The target is a LexA repressor DNA-binding domain-containing protein from Pantoea: MKTSFSDKSQWGILEYLFRIYPRTMSEDEVRKEFGNPHNKGLVSNVRQLISEGSIEKTAIVKIMGRDAVSATGLRITRDGTRLVRKSLNNN

The starting design is a 73-residue minibinder: MKLTSKQIKAIRRKVKIPLFGNKRFYGMESAAGASPETLNRIKRKIDKLEKIMAVLYEMNAEAEAAEAAEAAQ

Here is the predicted structure of the unmutated complex.
Amino acid sequence: MKTSFSDKSQWGILEYLFRIYPRTMSEDEVRKEFGNPHNKGLVSNVRQLISEGSIEKTAIVKIMGRDAVSATGLRITRDGTRLVRKSLNNN
Amino acid sequence: MKLTSKQIKAIRRKVKIPLFGNKRFYGMESAAGASPETLNRIKRKIDKLEKIMAVLYEMNAEAEAAEAAEAAQ
């Protein structure tokens, strides 16, 4: 079975970061809210948001040769905030 | 005529507005006890938008590869 990108996870990520802005998450908070920071699906969703300019590039780091979500680097951008606001106003 | 990766990413952001809005709306209606008919209607809108997103991801991958090859010349 092929898993494509999950936009419900991307919405959850952006909405959460929007609500806590400008605070950053702790590592424990990332695990509680989004799960294992090495999870390939999570990393892929964050990479898509970085690619589109919605999350800071610092959100993905290499740890022991593997990609992982960095709690302190996981920050919403100005474009990401705009996307969330427009989505909240879409009915 | 082919779109640049920048243009495709902009379209993806525009499509995400109604996609995220409908996902939020689905959650609100579900919590309010909306009928299966109502939830299915919203789900169909989400599914259509997710299919559009899948196409845009494939198009962007092709555009990025072409642009990388062009930049290497």

The site is mostly helical. Target W11, L14, L49, L83 and L88 supply its hydrophobic surface, alongside polar D7, K8 and Q10, a second polar group of Q48, S51 and E52, and a C-terminal stretch running from K86 to N91. The binder starts with its first helix across this site: K9, R12, R13 and K16 gather around target S51 and E52, while I17, L19, F20, K23 and R24 meet the two ends of the target chain. Its second helix contributes Y57. All structures and binding effects described here are computed, and none has been measured.

The first trial changes M to Y at position 53, and modelled binding drops relative to the starting design. The methionine, in the binder's second helix, only grazes target D7. With tyrosine, the binder cannot be placed with confidence. A rigid ring may fit poorly where a flexible chain sat, though there are no new contacts to confirm this. The starting design remains the current lead.

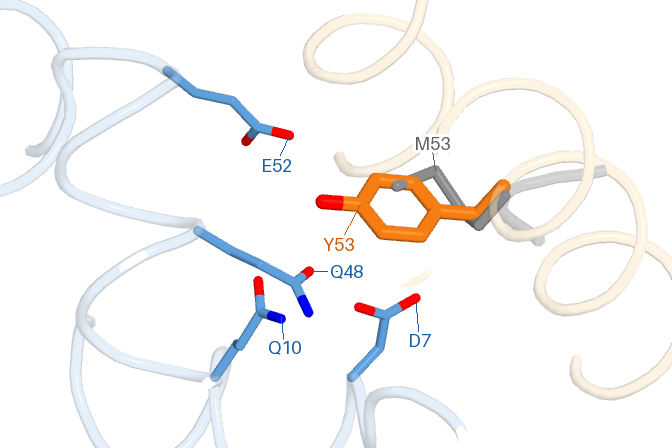
M to Y at position 53, laid onto the earlier design's pose, with the old side chain gray, the new one orange and target D7, Q10, Q48 and E52 blue. Each close-up shows one of several predicted models, with close polar atoms joined by dashes; the discussion ignores those that don't recur across predictions.

The predicted affinity conferred by P to S at position 18 trails that of the current lead by a wide margin. The proline sits in the first helix and just brushes target N90, and the serine variant has no reliable pose. So light a contact hardly explains the loss. Proline restricts the backbone and often bends a helix, so it may be shaping this segment for its neighbours.

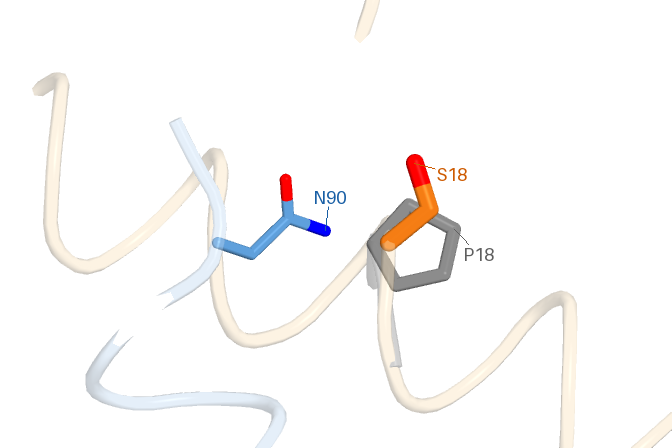
P to S at position 18, beside target N90.

With G to D at position 21, the variant is expected to bind far less strongly than the current lead. The glycine lies lightly against target S87 and N90, and with aspartate the binding arrangement becomes uncertain. Having no side chain probably lets the helix approach closely here, leaving little room for a carboxylate and the water it needs.

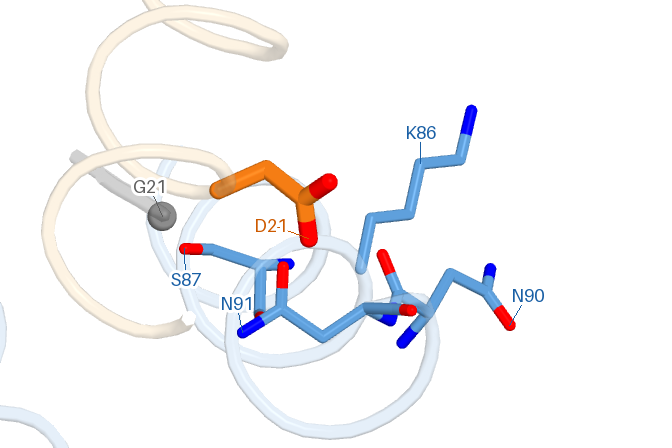
G to D at position 21, with target K86, S87, N90 and N91.

After L to E at position 19, computed binding moves neither up nor down to any real extent. Leucine rests against target D7, whereas glutamate scarcely reaches it, and binder K9 loses its hydrogen bond to target S51. An acid near an aspartate might seem costly, but perhaps it can turn toward solvent. Leucine stays.

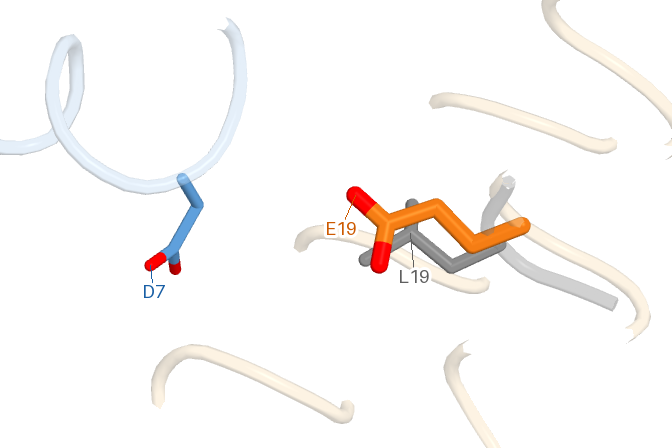
L to E at position 19, next to target D7.

At the same spot, L to H at position 19 gives a predicted affinity below the current lead's. Histidine keeps no consistent contact with D7 or any other target residue. The bond from binder K9 to target S51 goes again, as does the contact of binder K16 with target L83. Since the glutamate variant loses that same bond without penalty, the lost packing is the likelier cause.

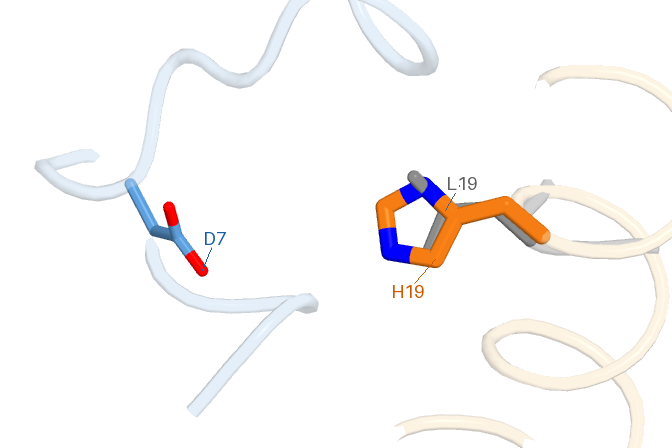
L to H at position 19, next to target D7.

The variant with E to D at position 58 is modelled to bind about as strongly as the current lead. Neither acid engages the target steadily from this place in the second helix, so shortening the side chain presumably leaves the interface alone. The change is not kept.

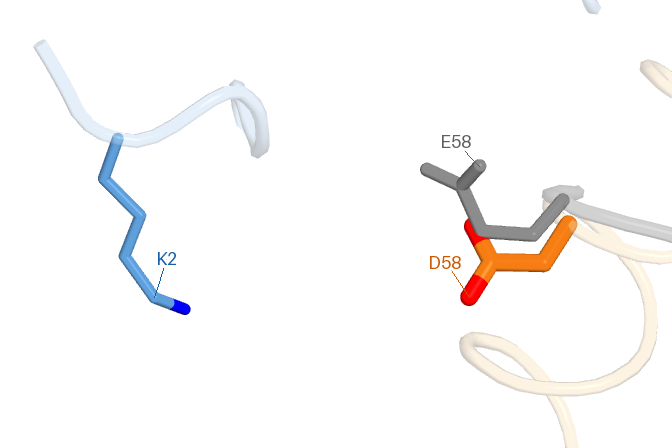
E to D at position 58, with target K2.

Modelled binding falls steeply after F to L at position 20. The phenylalanine sits among target D7, Q10, W11 and L83, bridging the target's N-terminal and C-terminal helices. The leucine variant finds no dependable placement. Hydrophobicity alone seems insufficient here, and the site probably needs the reach and flat face of a ring.

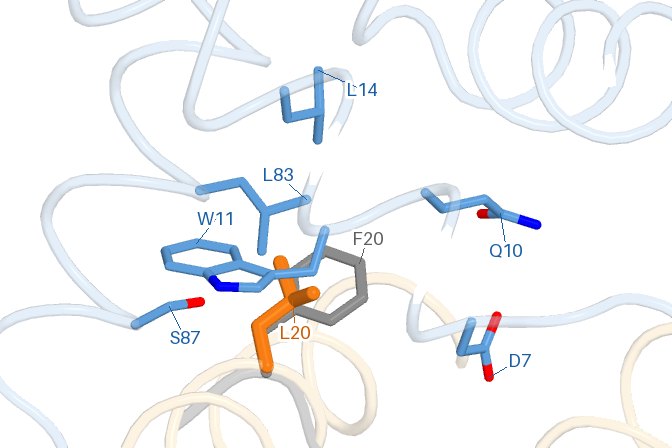
F to L at position 20, laid onto the earlier design's pose, among target D7, Q10, W11, L14, L83 and S87.

The affinity predicted for F to R at position 25 exceeds that of the current lead. Phenylalanine only skims target N91, while arginine hydrogen-bonds to that residue's backbone. A long hydrogen-bond donor plausibly suits the target's polar tail better than a hydrophobic ring does. This variant becomes the current lead.

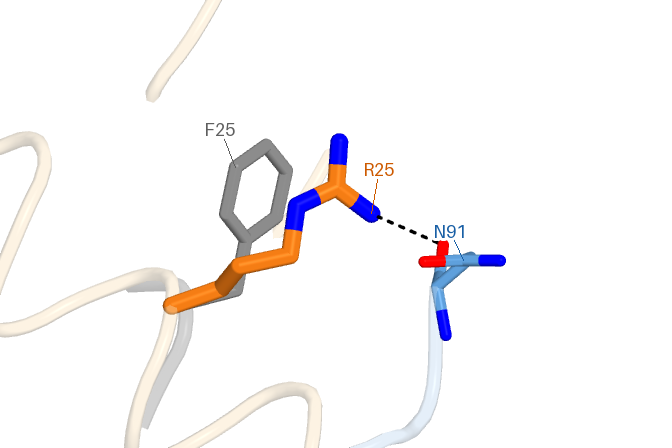
F to R at position 25, beside target N91.

With K to M at position 43, the design is expected to bind about as well as the current lead. Neither side chain has a lasting contact with the target from this position in the second helix. Elsewhere, binder K16 gains packing against target E52, and binder I17 against target N90, with no evident benefit. Lysine stays.

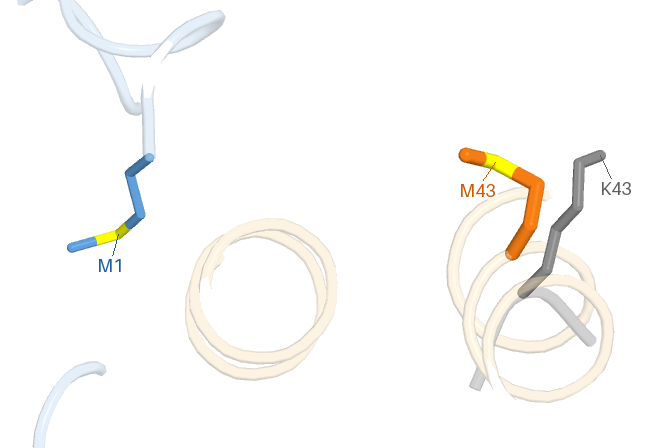
K to M at position 43, with target M1.

Changing I to Y at position 17 sends computed binding sharply downward. In the current lead, the isoleucine leans on target K86 and its backbone hydrogen-bonds to target S87. The tyrosine variant yields no trustworthy pose. With the main chain this close to the target, a long aromatic side chain may simply not fit.

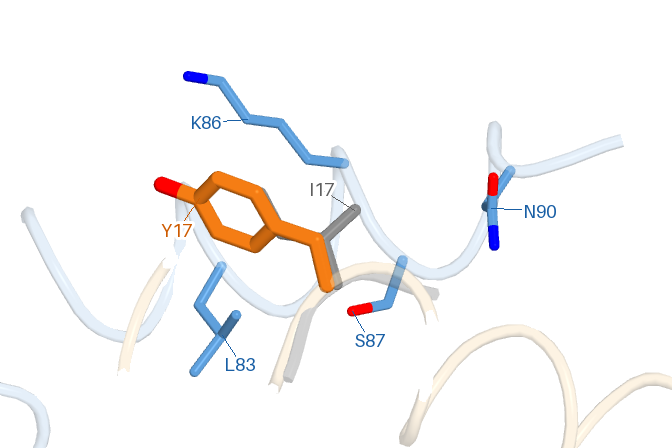
I to Y at position 17, with target L83, K86, S87 and N90.

For R to H at position 24, predicted affinity far exceeds the current lead's. Both residues lie against target W11 and L88. Histidine gives up arginine's hydrogen bond to the L88 backbone, and the backbone bond from binder I17 to target S87 also disappears, so the contacts do not explain the gain. One possibility is that a compact, mostly neutral ring is easier to bury on this hydrophobic patch than a charged guanidinium. H24 is carried forward with R25.

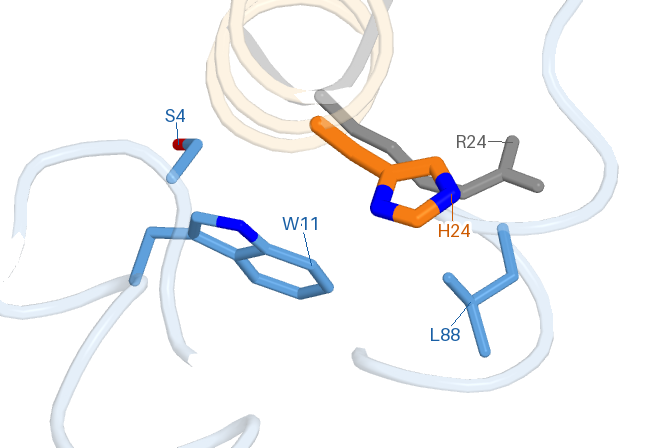
R to H at position 24, with target S4, W11 and L88.

The variant carrying P to Y at position 18 is predicted to bind less strongly than the current lead. Tyrosine turns proline's glancing contact with target N90 into real packing, and binder Y57 gains a hydrogen bond to target E52. However, binder R12 and R13 both lose their packing against E52, and R13 loses its bond to that residue's backbone. Together with the serine result, this suggests that proline helps set how the first helix lies across the site. It is retained.

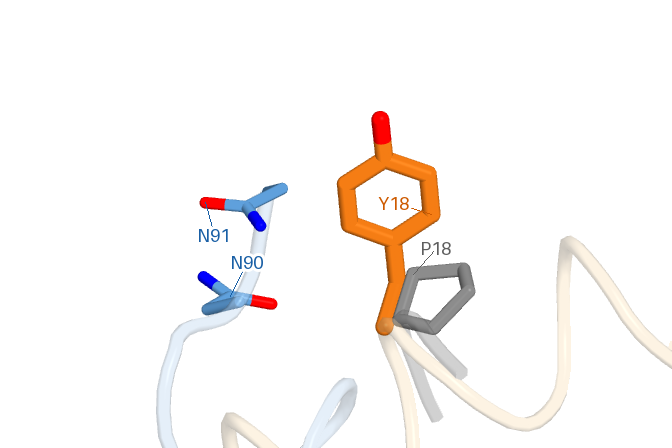
P to Y at position 18, beside target N90 and N91.

Modelled binding moves upward after K to Y at position 23. In the current lead, the lysine rests only against target W11. Tyrosine keeps that contact, extends over target D7 and K8, and hydrogen-bonds to the K8 backbone. Binder F20 and M53 also pick up contacts with D7, and binder I17 recovers its backbone bond to target S87. A broad ring with a polar tip seems well matched to this mixed surface, and Y23 joins the current lead.

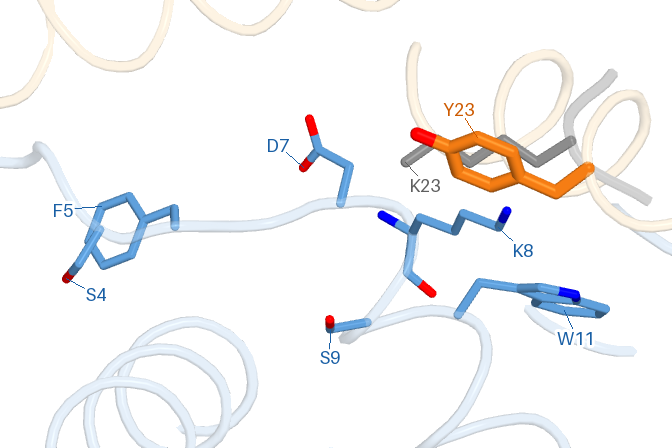
K to Y at position 23, with target S4, F5, D7, K8, S9 and W11.

The computed affinity for F to W at position 20 falls short of the current lead's. Tryptophan retains the contacts with target Q10, W11 and L83, reaches further to L14 and L49, and trades packing against D7 for a hydrogen bond to its backbone. Binder I17 also gains contact with target L83. Further along the helix, though, binder K9 loses its packing with target S51, and binder R12 loses both its bond to target Q48 and its packing with E52. The larger ring may fill the pocket at the price of shifting the helix. Phenylalanine stays.

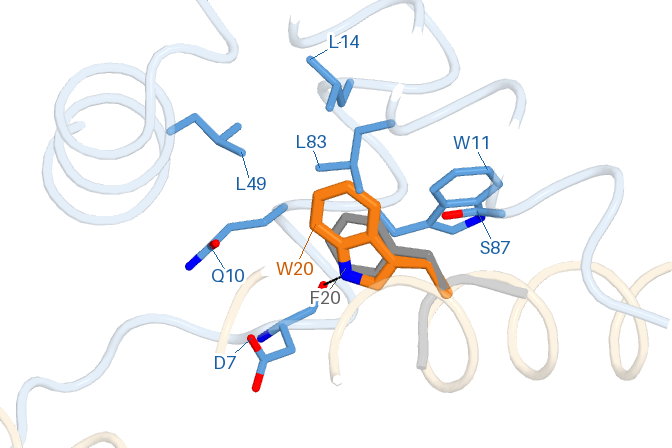
F to W at position 20, among target D7, Q10, W11, L14, L49, L83 and S87.

With R to A at position 12, the variant is expected to bind more strongly than the current lead. Arginine hydrogen-bonds to target Q48 and lies against E52 in a salt bridge, whereas alanine hardly meets E52. In exchange, hydrogen bonds appear from binder K9 to target S51 and from binder Y57 to target Q10, although binder K16 loses contact with target L83. Binder R13 and K16 already attend to E52, so another cation may crowd them, and alanine also favors helix formation. A12 is kept.

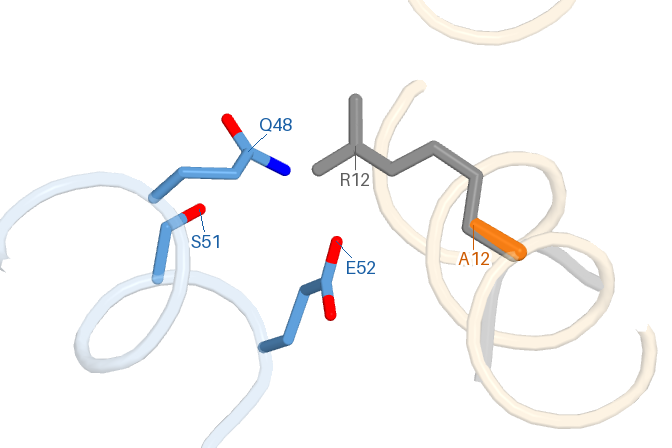
R to A at position 12, with target Q48, S51 and E52.

Predicted binding holds roughly level after R to K at position 13. Lysine reproduces both arginine's packing against target E52 and its hydrogen bond to the backbone there, while binder K9 loses its bond to target S51. Either long, basic side chain appears to serve, and arginine remains.

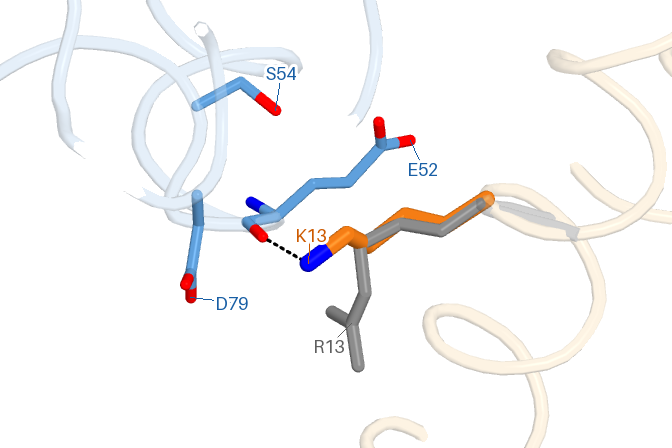
R to K at position 13, with target E52, S54 and D79.

The modelled affinity conferred by L to M at position 19 about equals that of the current lead. Methionine sits against target D7 as leucine does, and binder F20 loses its own contact with D7 at no apparent cost. The two hydrophobic chains look interchangeable here, and the change is not adopted.

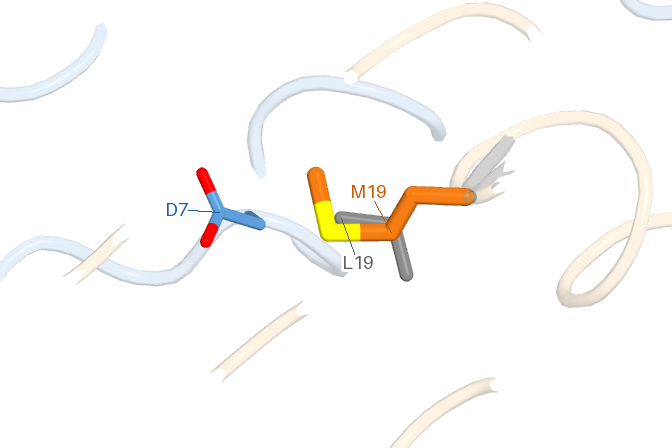
L to M at position 19, next to target D7.

The best design of the series combines A12, Y23, H24 and R25. It has a confidently modelled interface and is predicted to bind far better than the start. Its sequence is: MKLTSKQIKAIARKVKIPLFGNYHRYGMESAAGASPETLNRIKRKIDKLEKIMAVLYEMNAEAEAAEAAEAAQ

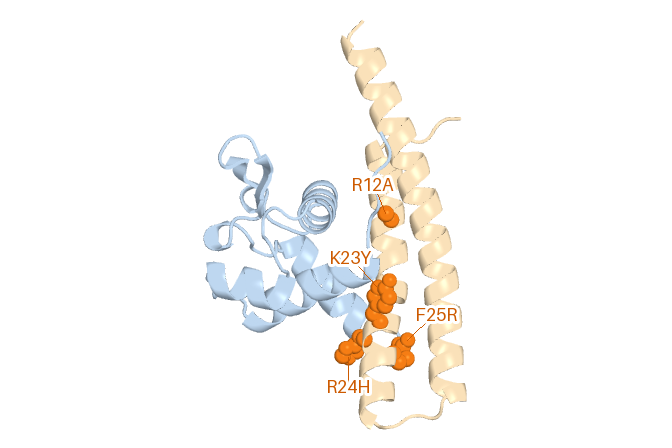
The whole final complex, with the target pale blue, the binder pale orange and the side chains that differ from the start as orange spheres.

The predictions favor a binder that gathers rings around target W11. Phenylalanine at position 20 bridges to target L83 and does better than either leucine or tryptophan. Tyrosine at 23 also covers target D7 and K8, and histidine at 24 reaches target L88, both outperforming long, positively charged side chains. Toward the target's C-terminus, the preference is for isoleucine at 17, proline at 18 and glycine at 21, with arginine at 25 donating a hydrogen bond to the tail's backbone, at target N90 in the final complex.

Around target S51 and E52, the favored arrangement uses binder K9, K16 and either arginine or lysine at 13, with a small alanine at 12. From the second helix, binder M53 meets target D7, and Y57 contacts target F5 and Q48 while hydrogen-bonding to D7 and Q10. Binder position 19 accepts leucine, methionine or glutamate, and positions 43 and 58 tolerate the changes tried. The predictions argue against tyrosine at 17 or 53, histidine at 19, aspartate at 21 and replacing the proline, and they caution against gaining local contacts with a larger side chain when the rest of the helix loses its own.